The target is an OmpH family outer membrane protein from Flavivirga: MNLQKTILSLLFFIIASSVTFAQQDVDSQINDLIKKDNVMLTENDKSLKLTEEQTLKLKEAYKKLVLFENDLPRSKKKKKEAYREAMTPILSETMAYKRSLLTSKQLAAYNAYDAR

The starting binder is a nanobody: QVQLQESGGGLVQAGGSLRLSCAAAGRSVSEFSMGWFRQAPGKEREFVGTMYRILKLIYYADSVKGRFIISRDNAKNTVYLQMNSLKPEDTAVYYCAALFVDTRTGAYEQYWGQGTQVTVSS

Structure prediction before any mutation:
Amino acid sequence: MNLQKTILSLLFFIIASSVTFAQQDVDSQINDLIKKDNVMLTENDKSLKLTEEQTLKLKEAYKKLVLFENDLPRSKKKKKEAYREAMTPILSETMAYKRSLLTSKQLAAYNAYDAR
Amino acid sequence: QVQLQESGGGLVQAGGSLRLSCAAAGRSVSEFSMGWFRQAPGKEREFVGTMYRILKLIYYADSVKGRFIISRDNAKNTVYLQMNSLKPEDTAVYYCAALFVDTRTGAYEQYWGQGTQVTVSS
Repeated sequence: MNLQKTILSLLFFIIASSVTFAQQDVDSQINDLIKKDNVMLTENDKSLKLTEEQTLKLKEAYKKLVLFENDLPRSKKKKKEAYREAMTPILSETMAYKRSLLTSKQLAAYNAYDAR
Repeated sequence: QVQLQESGGGLVQAGGSLRLSCAAAGRSVSEFSMGWFRQAPGKEREFVGTMYRILKLIYYADSVKGRFIISRDNAKNTVYLQMNSLKPEDTAVYYCAALFVDTRTGAYEQYWGQGTQVTVSS
């Protein structure tokens, strides 16, 4: 077996691992957002946790949010007001989408937590 | 600031299909999240579905999921609601709505059409 094939196989594995790490970073951020939602929803009633279906749909929106934030120019990330202005539209839509997925009881729990 | 007009309503037999249109004037439909709502006699207005502008996601109420499809034609400045497998309980006045969020203040505006009647006979 020649050295060229071995090196090429190692380079392919390294490239695949790098893509995996990038995906894990985005997935980790999405999972953290879901975890925060479940902390808020379940503070007083553990039965109000997001269902599997709600979680899958909400992760779809959070993926778009995370990728949008990651793609912002560095200049907009440096200044609090510029960042807030750039992020407000997608955050507003994400919150509206999330609220549309929640039951009345879940929404009441979320609103009570957020009002603190 | 945007005027919406629904059309395409009418009488249809159960199991049939109907396509509603929501034509916009004054501003482009691409500036808004576009939604469909309906109101049956003696009932409160009910959410049907929303096409989110920035997220580019479409969400449907459970009662219509898999039967109704929202779409948009920017060249005609029109949003559509394709309604398939219609049931008598889909009988209602259907409204389209445009939602705009001001990026500076977080305030939002709602614009509504005048509605179109859909009647599904059994």

The site is a helical surface of the target, with Glu93 and Tyr97 at its centre, Pro89 and Ile90 nearby, and Glu60, Ala61 and Lys64 alongside. The nanobody's CDR2 loop covers it with Tyr52, Ile54, Leu55, Leu57 and Tyr59, while that loop's backbone and Ser33 of CDR1 hydrogen-bond to target Glu93. CDR3 reaches target Pro89 and Ser92. Numbering is sequential along each chain and follows no antibody scheme.

All structures and outcomes here are computed predictions, with nothing measured in the laboratory. Each trial is compared with the working design, the best one up to that point.

## Trial 1: Y52R

Y52R in CDR2 scores far below the starting design. The tyrosine lies against target Glu93, Ala96 and Tyr97, and with arginine the binder cannot be placed reliably. Although arginine could in principle pair with the glutamate, its charged tip probably suits the nonpolar neighbours poorly.

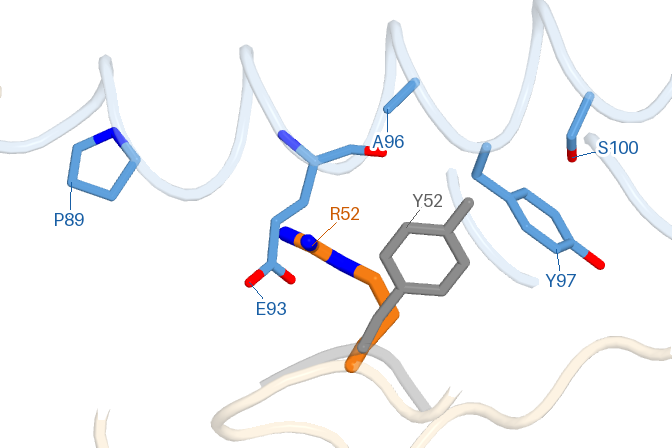
Y52R overlaid on the earlier pose near target Glu93, Ala96 and Tyr97, with the old side chain gray, the new one orange and target residues blue. Throughout, dashed lines are the polar contacts of just the one model drawn; the discussion ignores those that don't recur across predictions.

## Trial 2: L55M

L55M, also in CDR2, scores below the working design. Leu55 nestles among target Ala61, Lys64, Ile90, Glu93 and Tyr97, and its backbone hydrogen-bonds to Lys64 and Glu93. The methionine variant has no dependable pose, suggesting that a flexible, unbranched chain fills this space less well despite being hydrophobic.

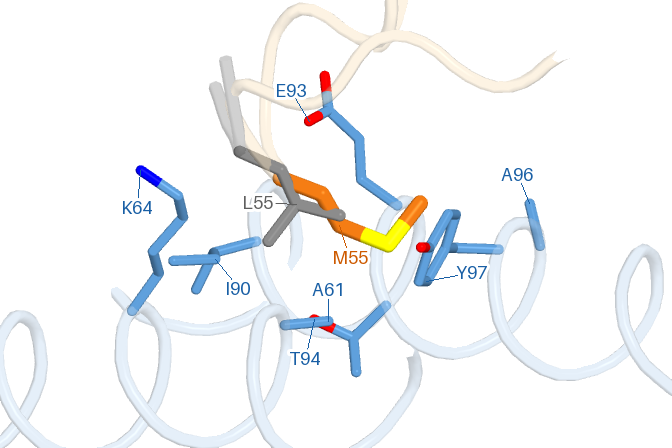
L55M overlaid on the earlier pose, among target Ala61, Lys64, Ile90, Glu93 and Tyr97.

## Trial 3: L57M

The CDR2 mutation L57M scores about level with the working design and is not kept. Methionine retains leucine's contacts with target Glu60, Ala61 and Lys64 but loses Tyr97. Elsewhere, binder Phe47 meets target Ser100 and binder Asp62 forms a salt bridge with target Lys57, which may offset the loss.

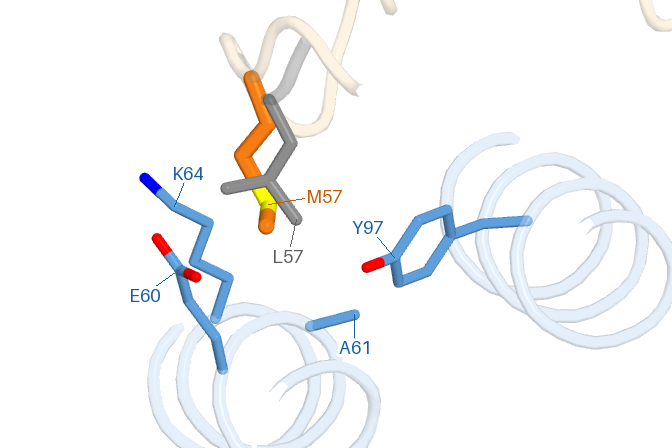
L57M beside target Glu60, Ala61, Lys64 and Tyr97.

## Trial 4: K56E

Reversing a CDR2 charge with K56E makes no real difference, so lysine stays. Lys56 has no consistent target contact, and glutamate only grazes target Lys64. Opposite charges probably gain little from so marginal an encounter.

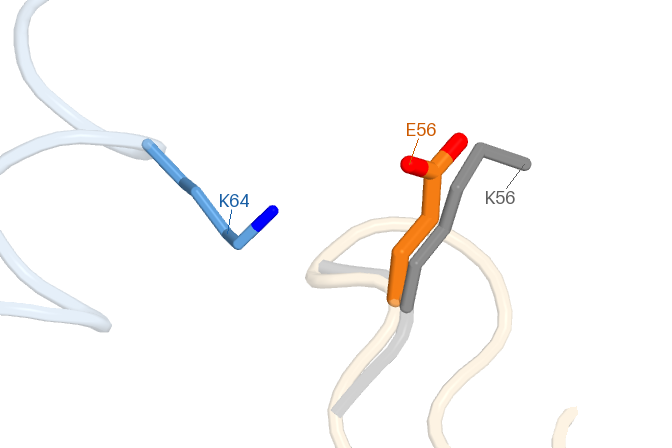
K56E near target Lys64, with the old binder overlaid on the new pose.

## Trial 5: L55N

With L55N, the binder scores far below the working design. No reliable pose emerges. Asparagine is roughly leucine's shape, but it would put a polar amide beside target Ala61 and Ile90, where shedding its water is likely to be costly.

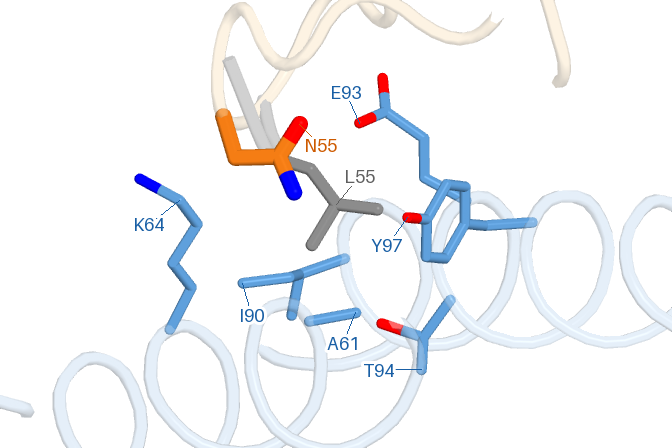
L55N overlaid on the earlier pose, among target Ala61, Ile90, Glu93 and Tyr97.

## Trial 6: L55V

L55V scores far below the working design, and its placement is uncertain. Valine is hydrophobic, but it is shorter than leucine and branches next to the backbone. It may be unable to span the space between target Ala61 and Ile90.

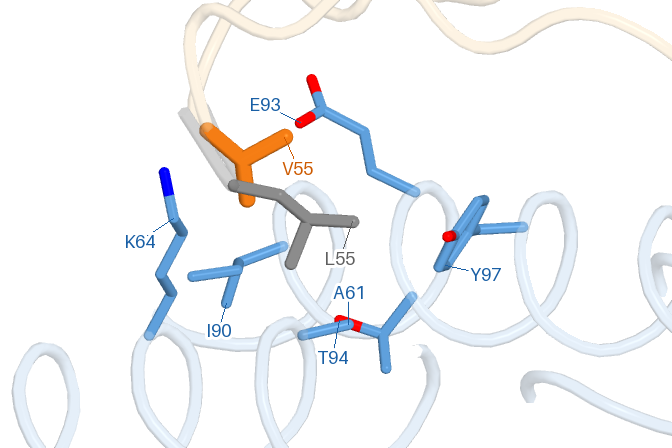
L55V among target Ala61, Lys64, Ile90, Glu93 and Tyr97.

## Trial 7: Y59F

Y59F in CDR2 scores above the working design and is carried forward. Removing the hydroxyl gives up a hydrogen bond to the backbone of target Ser100, while the ring still rests on Tyr97, Ser100 and Leu101. The ring appears to be the useful part, and the hydrogen bond may not have repaid the cost of taking the hydroxyl out of water.

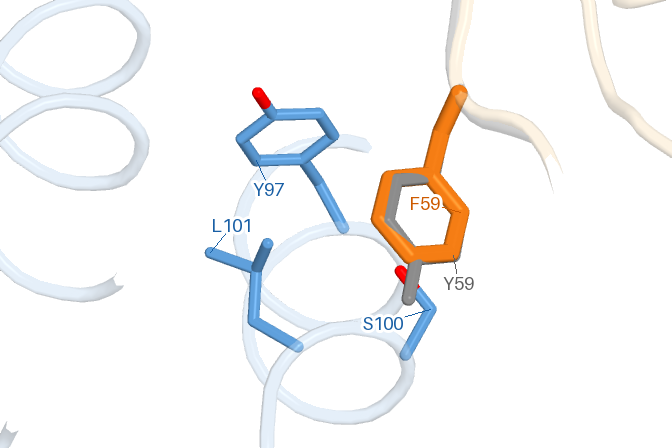
Y59F against target Tyr97, Ser100 and Leu101, with the old binder overlaid on the new pose.

## Trial 8: Y52H

The Y52H variant scores far below the working design. It has no trustworthy pose from which to read new contacts. Histidine keeps an aromatic ring, but a smaller, more polar one, which probably cannot replace tyrosine's nonpolar contact with target Tyr97.

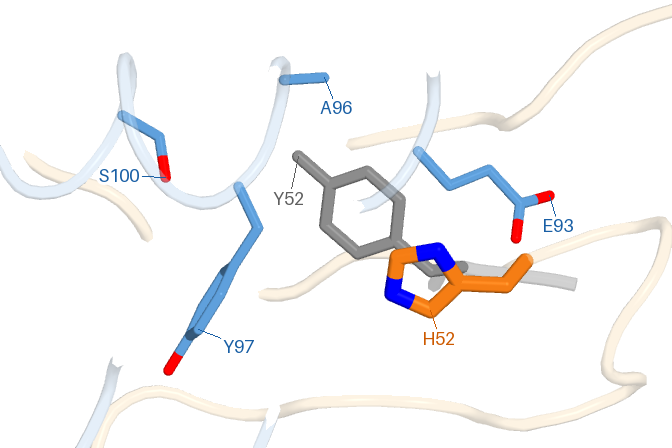
Y52H beside target Glu93, Ala96, Tyr97 and Ser100.

## Trial 9: L57I

L57I scores above the working design and joins Y59F. Isoleucine keeps the contacts with target Glu60, Ala61 and Tyr97 but lets go of Lys64, and binder Leu55 loses packing against target Lys64 and Tyr97. These losses do not explain the gain, though branching nearer the backbone might steady the loop.

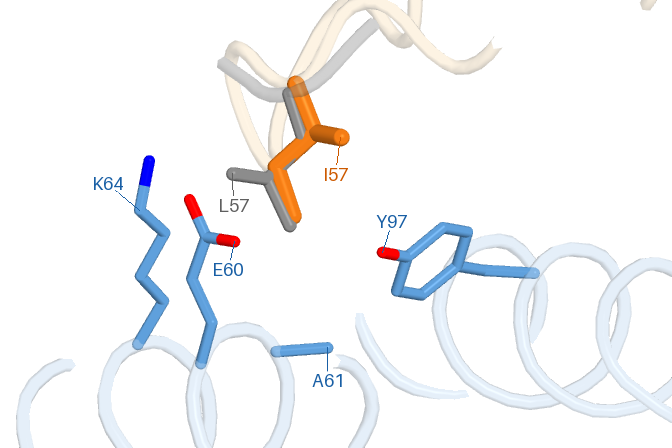
L57I beside target Glu60, Ala61, Lys64 and Tyr97.

## Trial 10: Y52I and I57Y

Together, Y52I and I57Y score far below the working design. Binder Tyr52 and Ile57 both touch target Tyr97 beforehand, and the double mutant cannot be positioned with confidence. Removing one ring may leave a gap and adding another may cause crowding, but the effects cannot be separated.

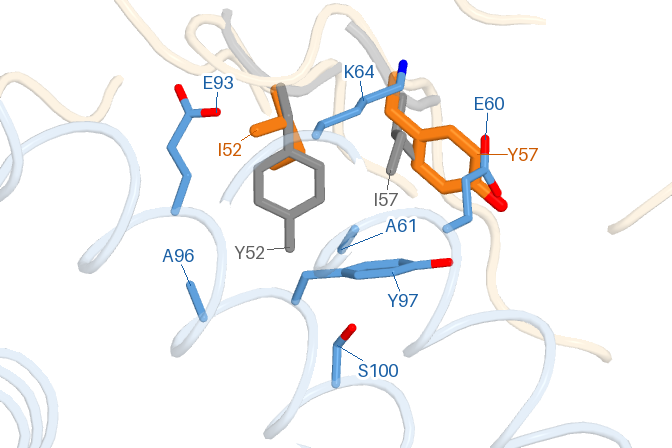
Y52I and I57Y overlaid on the earlier pose, near target Glu60, Ala61, Glu93 and Tyr97.

## Trial 11: F59I

F59I lands far below the working design. Phenylalanine covers target Tyr97, Ser100 and Leu101, whereas isoleucine reaches only Tyr97. Binder Ile57 also loses target Glu60, although binder Tyr52 picks up Ala96. This patch seems to need the reach and flat face of a ring.

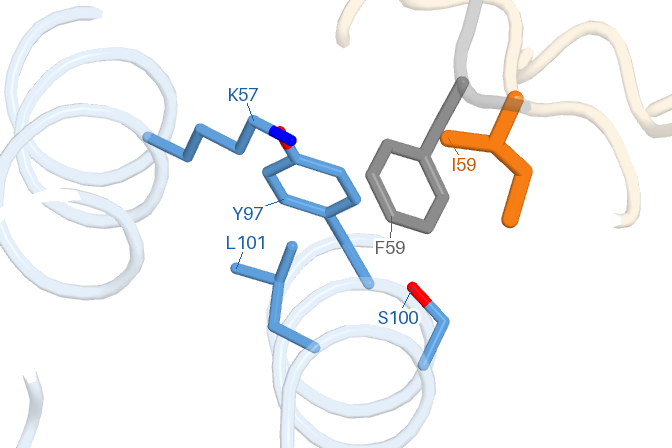
F59I near target Lys57, Tyr97, Ser100 and Leu101.

## Trial 12: I57L and Y108L

Pairing the reversion I57L with Y108L in CDR3 scores far below the working design. Binder Leu57 and Leu55 regain their packing against target Lys64, while position 108 loses its contact with target Leu3. Trial 9 suggests that the reversion accounts for some of the drop, but the share due to Y108L is unknown.

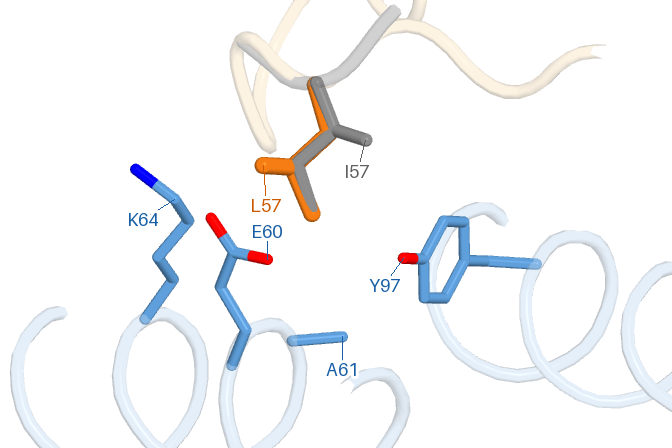
I57L beside target Glu60, Ala61, Lys64 and Tyr97.

## Trial 13: T103S

T103S in CDR3 scores above the working design and is adopted. Threonine touches target Pro89, whereas serine touches both Pro89 and Glu85. Dropping a methyl group may let the loop settle closer to the helix.

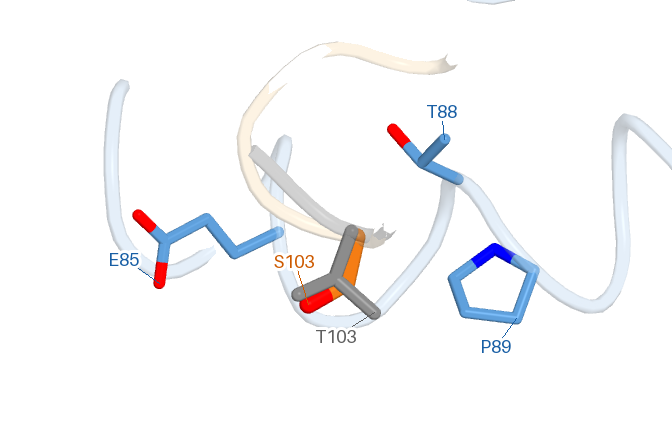
T103S near target Glu85, Thr88 and Pro89.

## Trial 14: I57W

With I57W, the design scores far below the working one. Isoleucine's fit against target Glu60, Ala61 and Tyr97 gives way to an unresolved pose. Tryptophan's double ring is probably too bulky for that space.

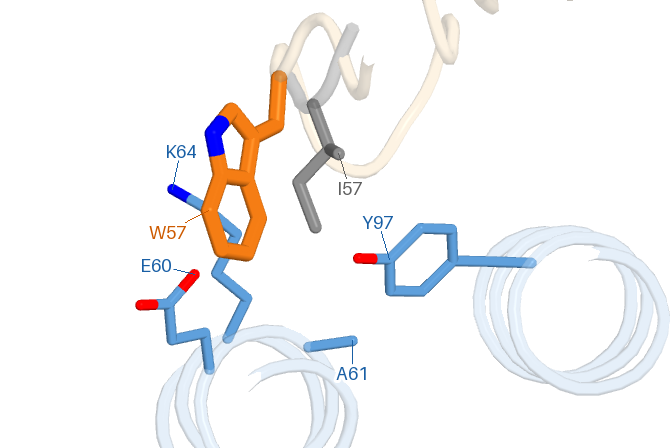
I57W beside target Glu60, Ala61, Lys64 and Tyr97.

## Trial 15: I54L and Y108L

The combination of I54L and Y108L scores above the working design, and both are kept. In CDR2, Leu54 preserves the packing against target Pro89, Ile90 and Glu93 and the backbone hydrogen bond to Glu93. Binder Tyr108 only brushes target Leu3, Ser92 and Ala96, and its replacement brushes Leu3 alone. A salt bridge from binder Lys65 to target Glu53 disappears.

The contacts offer no clear reason for the gain, and neither mutation can be credited alone. The result does show that Y108L can be accommodated in this setting.

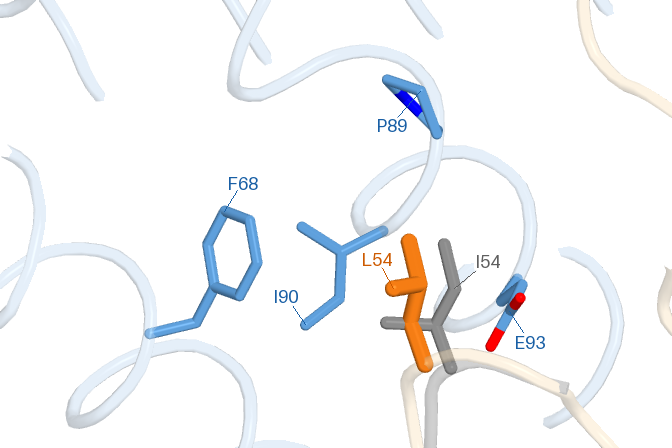
I54L among target Phe68, Pro89, Ile90 and Glu93.

## Trial 16: L55F and I57Y

L55F with I57Y scores far below the working design. Binder Leu55 and Ile57 share target Ala61 and Tyr97 as partners, and enlarging both leaves no credible pose. Two rings may overcrowd this surface, though either alone could be responsible.

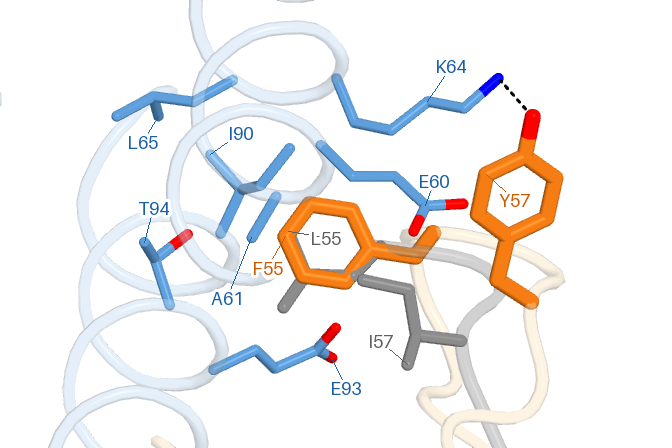
L55F and I57Y near target Glu60, Ala61, Lys64, Ile90 and Glu93.

## Trial 17: D102F and R104K

The CDR3 pair D102F and R104K scores on a par with the working design and is left out. Position 102 only skims target Thr88 with either side chain. Lys104 keeps arginine's backbone hydrogen bond to target Arg84 and adds contact with Glu85, with no evident net benefit.

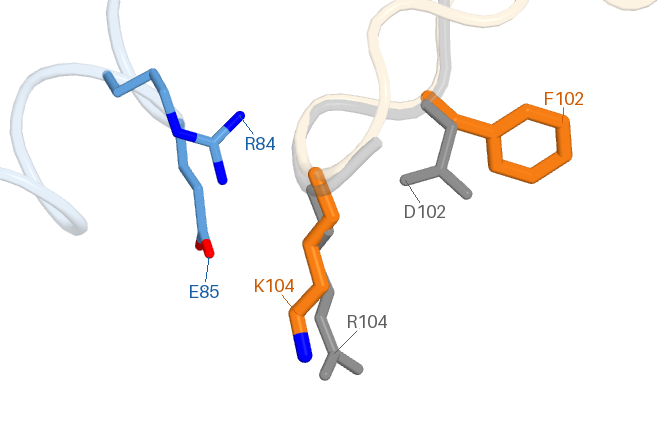
D102F and R104K with target Arg84 and Glu85.

## Trial 18: Y52L

Y52L scores about the same as the working design, so tyrosine remains. Leucine holds on to target Glu93 but loses Tyr97. Meanwhile, binder Leu55 gains target Thr94, binder Phe59 loses target Leu101, and binder Lys65 no longer sits near the like charge of target Lys57. A ring is thus dispensable here, and the trouble with arginine and histidine may lie in their polarity.

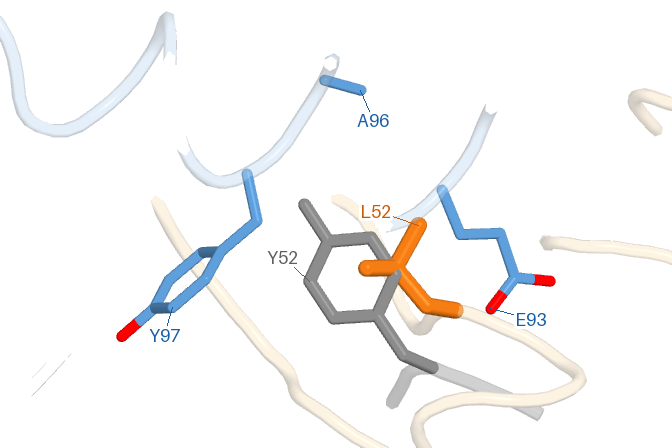
Y52L beside target Glu93, Ala96 and Tyr97.

## Trial 19: I57V

I57V scores far below the working design. Valine is only one carbon smaller, yet it loses target Glu60, Ala61 and Tyr97 and touches Lys64 instead. Isoleucine's extra length appears necessary to reach those partners.

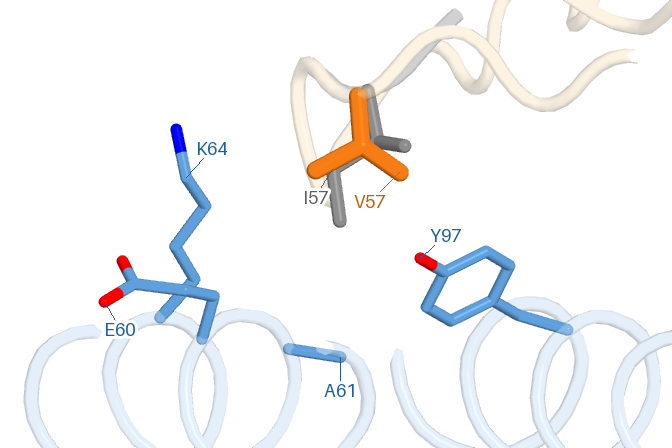
I57V beside target Glu60, Ala61, Lys64 and Tyr97.

## The resulting design

The best design comes from trial 15. It carries I54L, L57I, Y59F, T103S and Y108L, scores far above the start, and has a confidently predicted interface.

Its sequence is: QVQLQESGGGLVQAGGSLRLSCAAAGRSVSEFSMGWFRQAPGKEREFVGTMYRLLKIIFYADSVKGRFIISRDNAKNTVYLQMNSLKPEDTAVYYCAALFVDSRTGALEQYWGQGTQVTVSS

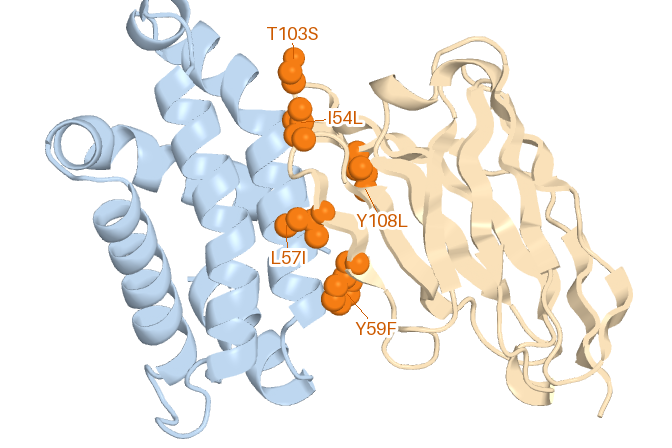
The final complex, with the target pale blue, the binder pale orange and the side chains changed from the start as orange spheres.

## What the target wants

The predictions favor a hydrophobic, closely fitted CDR2, anchored by backbone hydrogen bonds to target Glu93 and Lys64 and supported by the bond from binder Ser33 to Glu93. At binder position 55, leucine outperforms methionine, valine and asparagine. Position 57 prefers isoleucine, with leucine and methionine workable, and position 59 prefers phenylalanine's ring over target Tyr97, Ser100 and Leu101. Position 52 accepts tyrosine or leucine, and leucine at 54 fits against target Pro89 and Ile90, though it was tested only alongside Y108L. In CDR3, a small serine at 103 is favored beside target Glu85 and Pro89.

The predictions argue against arginine or histidine at binder position 52, a polar or shortened side chain at 55, a much larger or even slightly smaller one at 57, and loss of the ring at 59.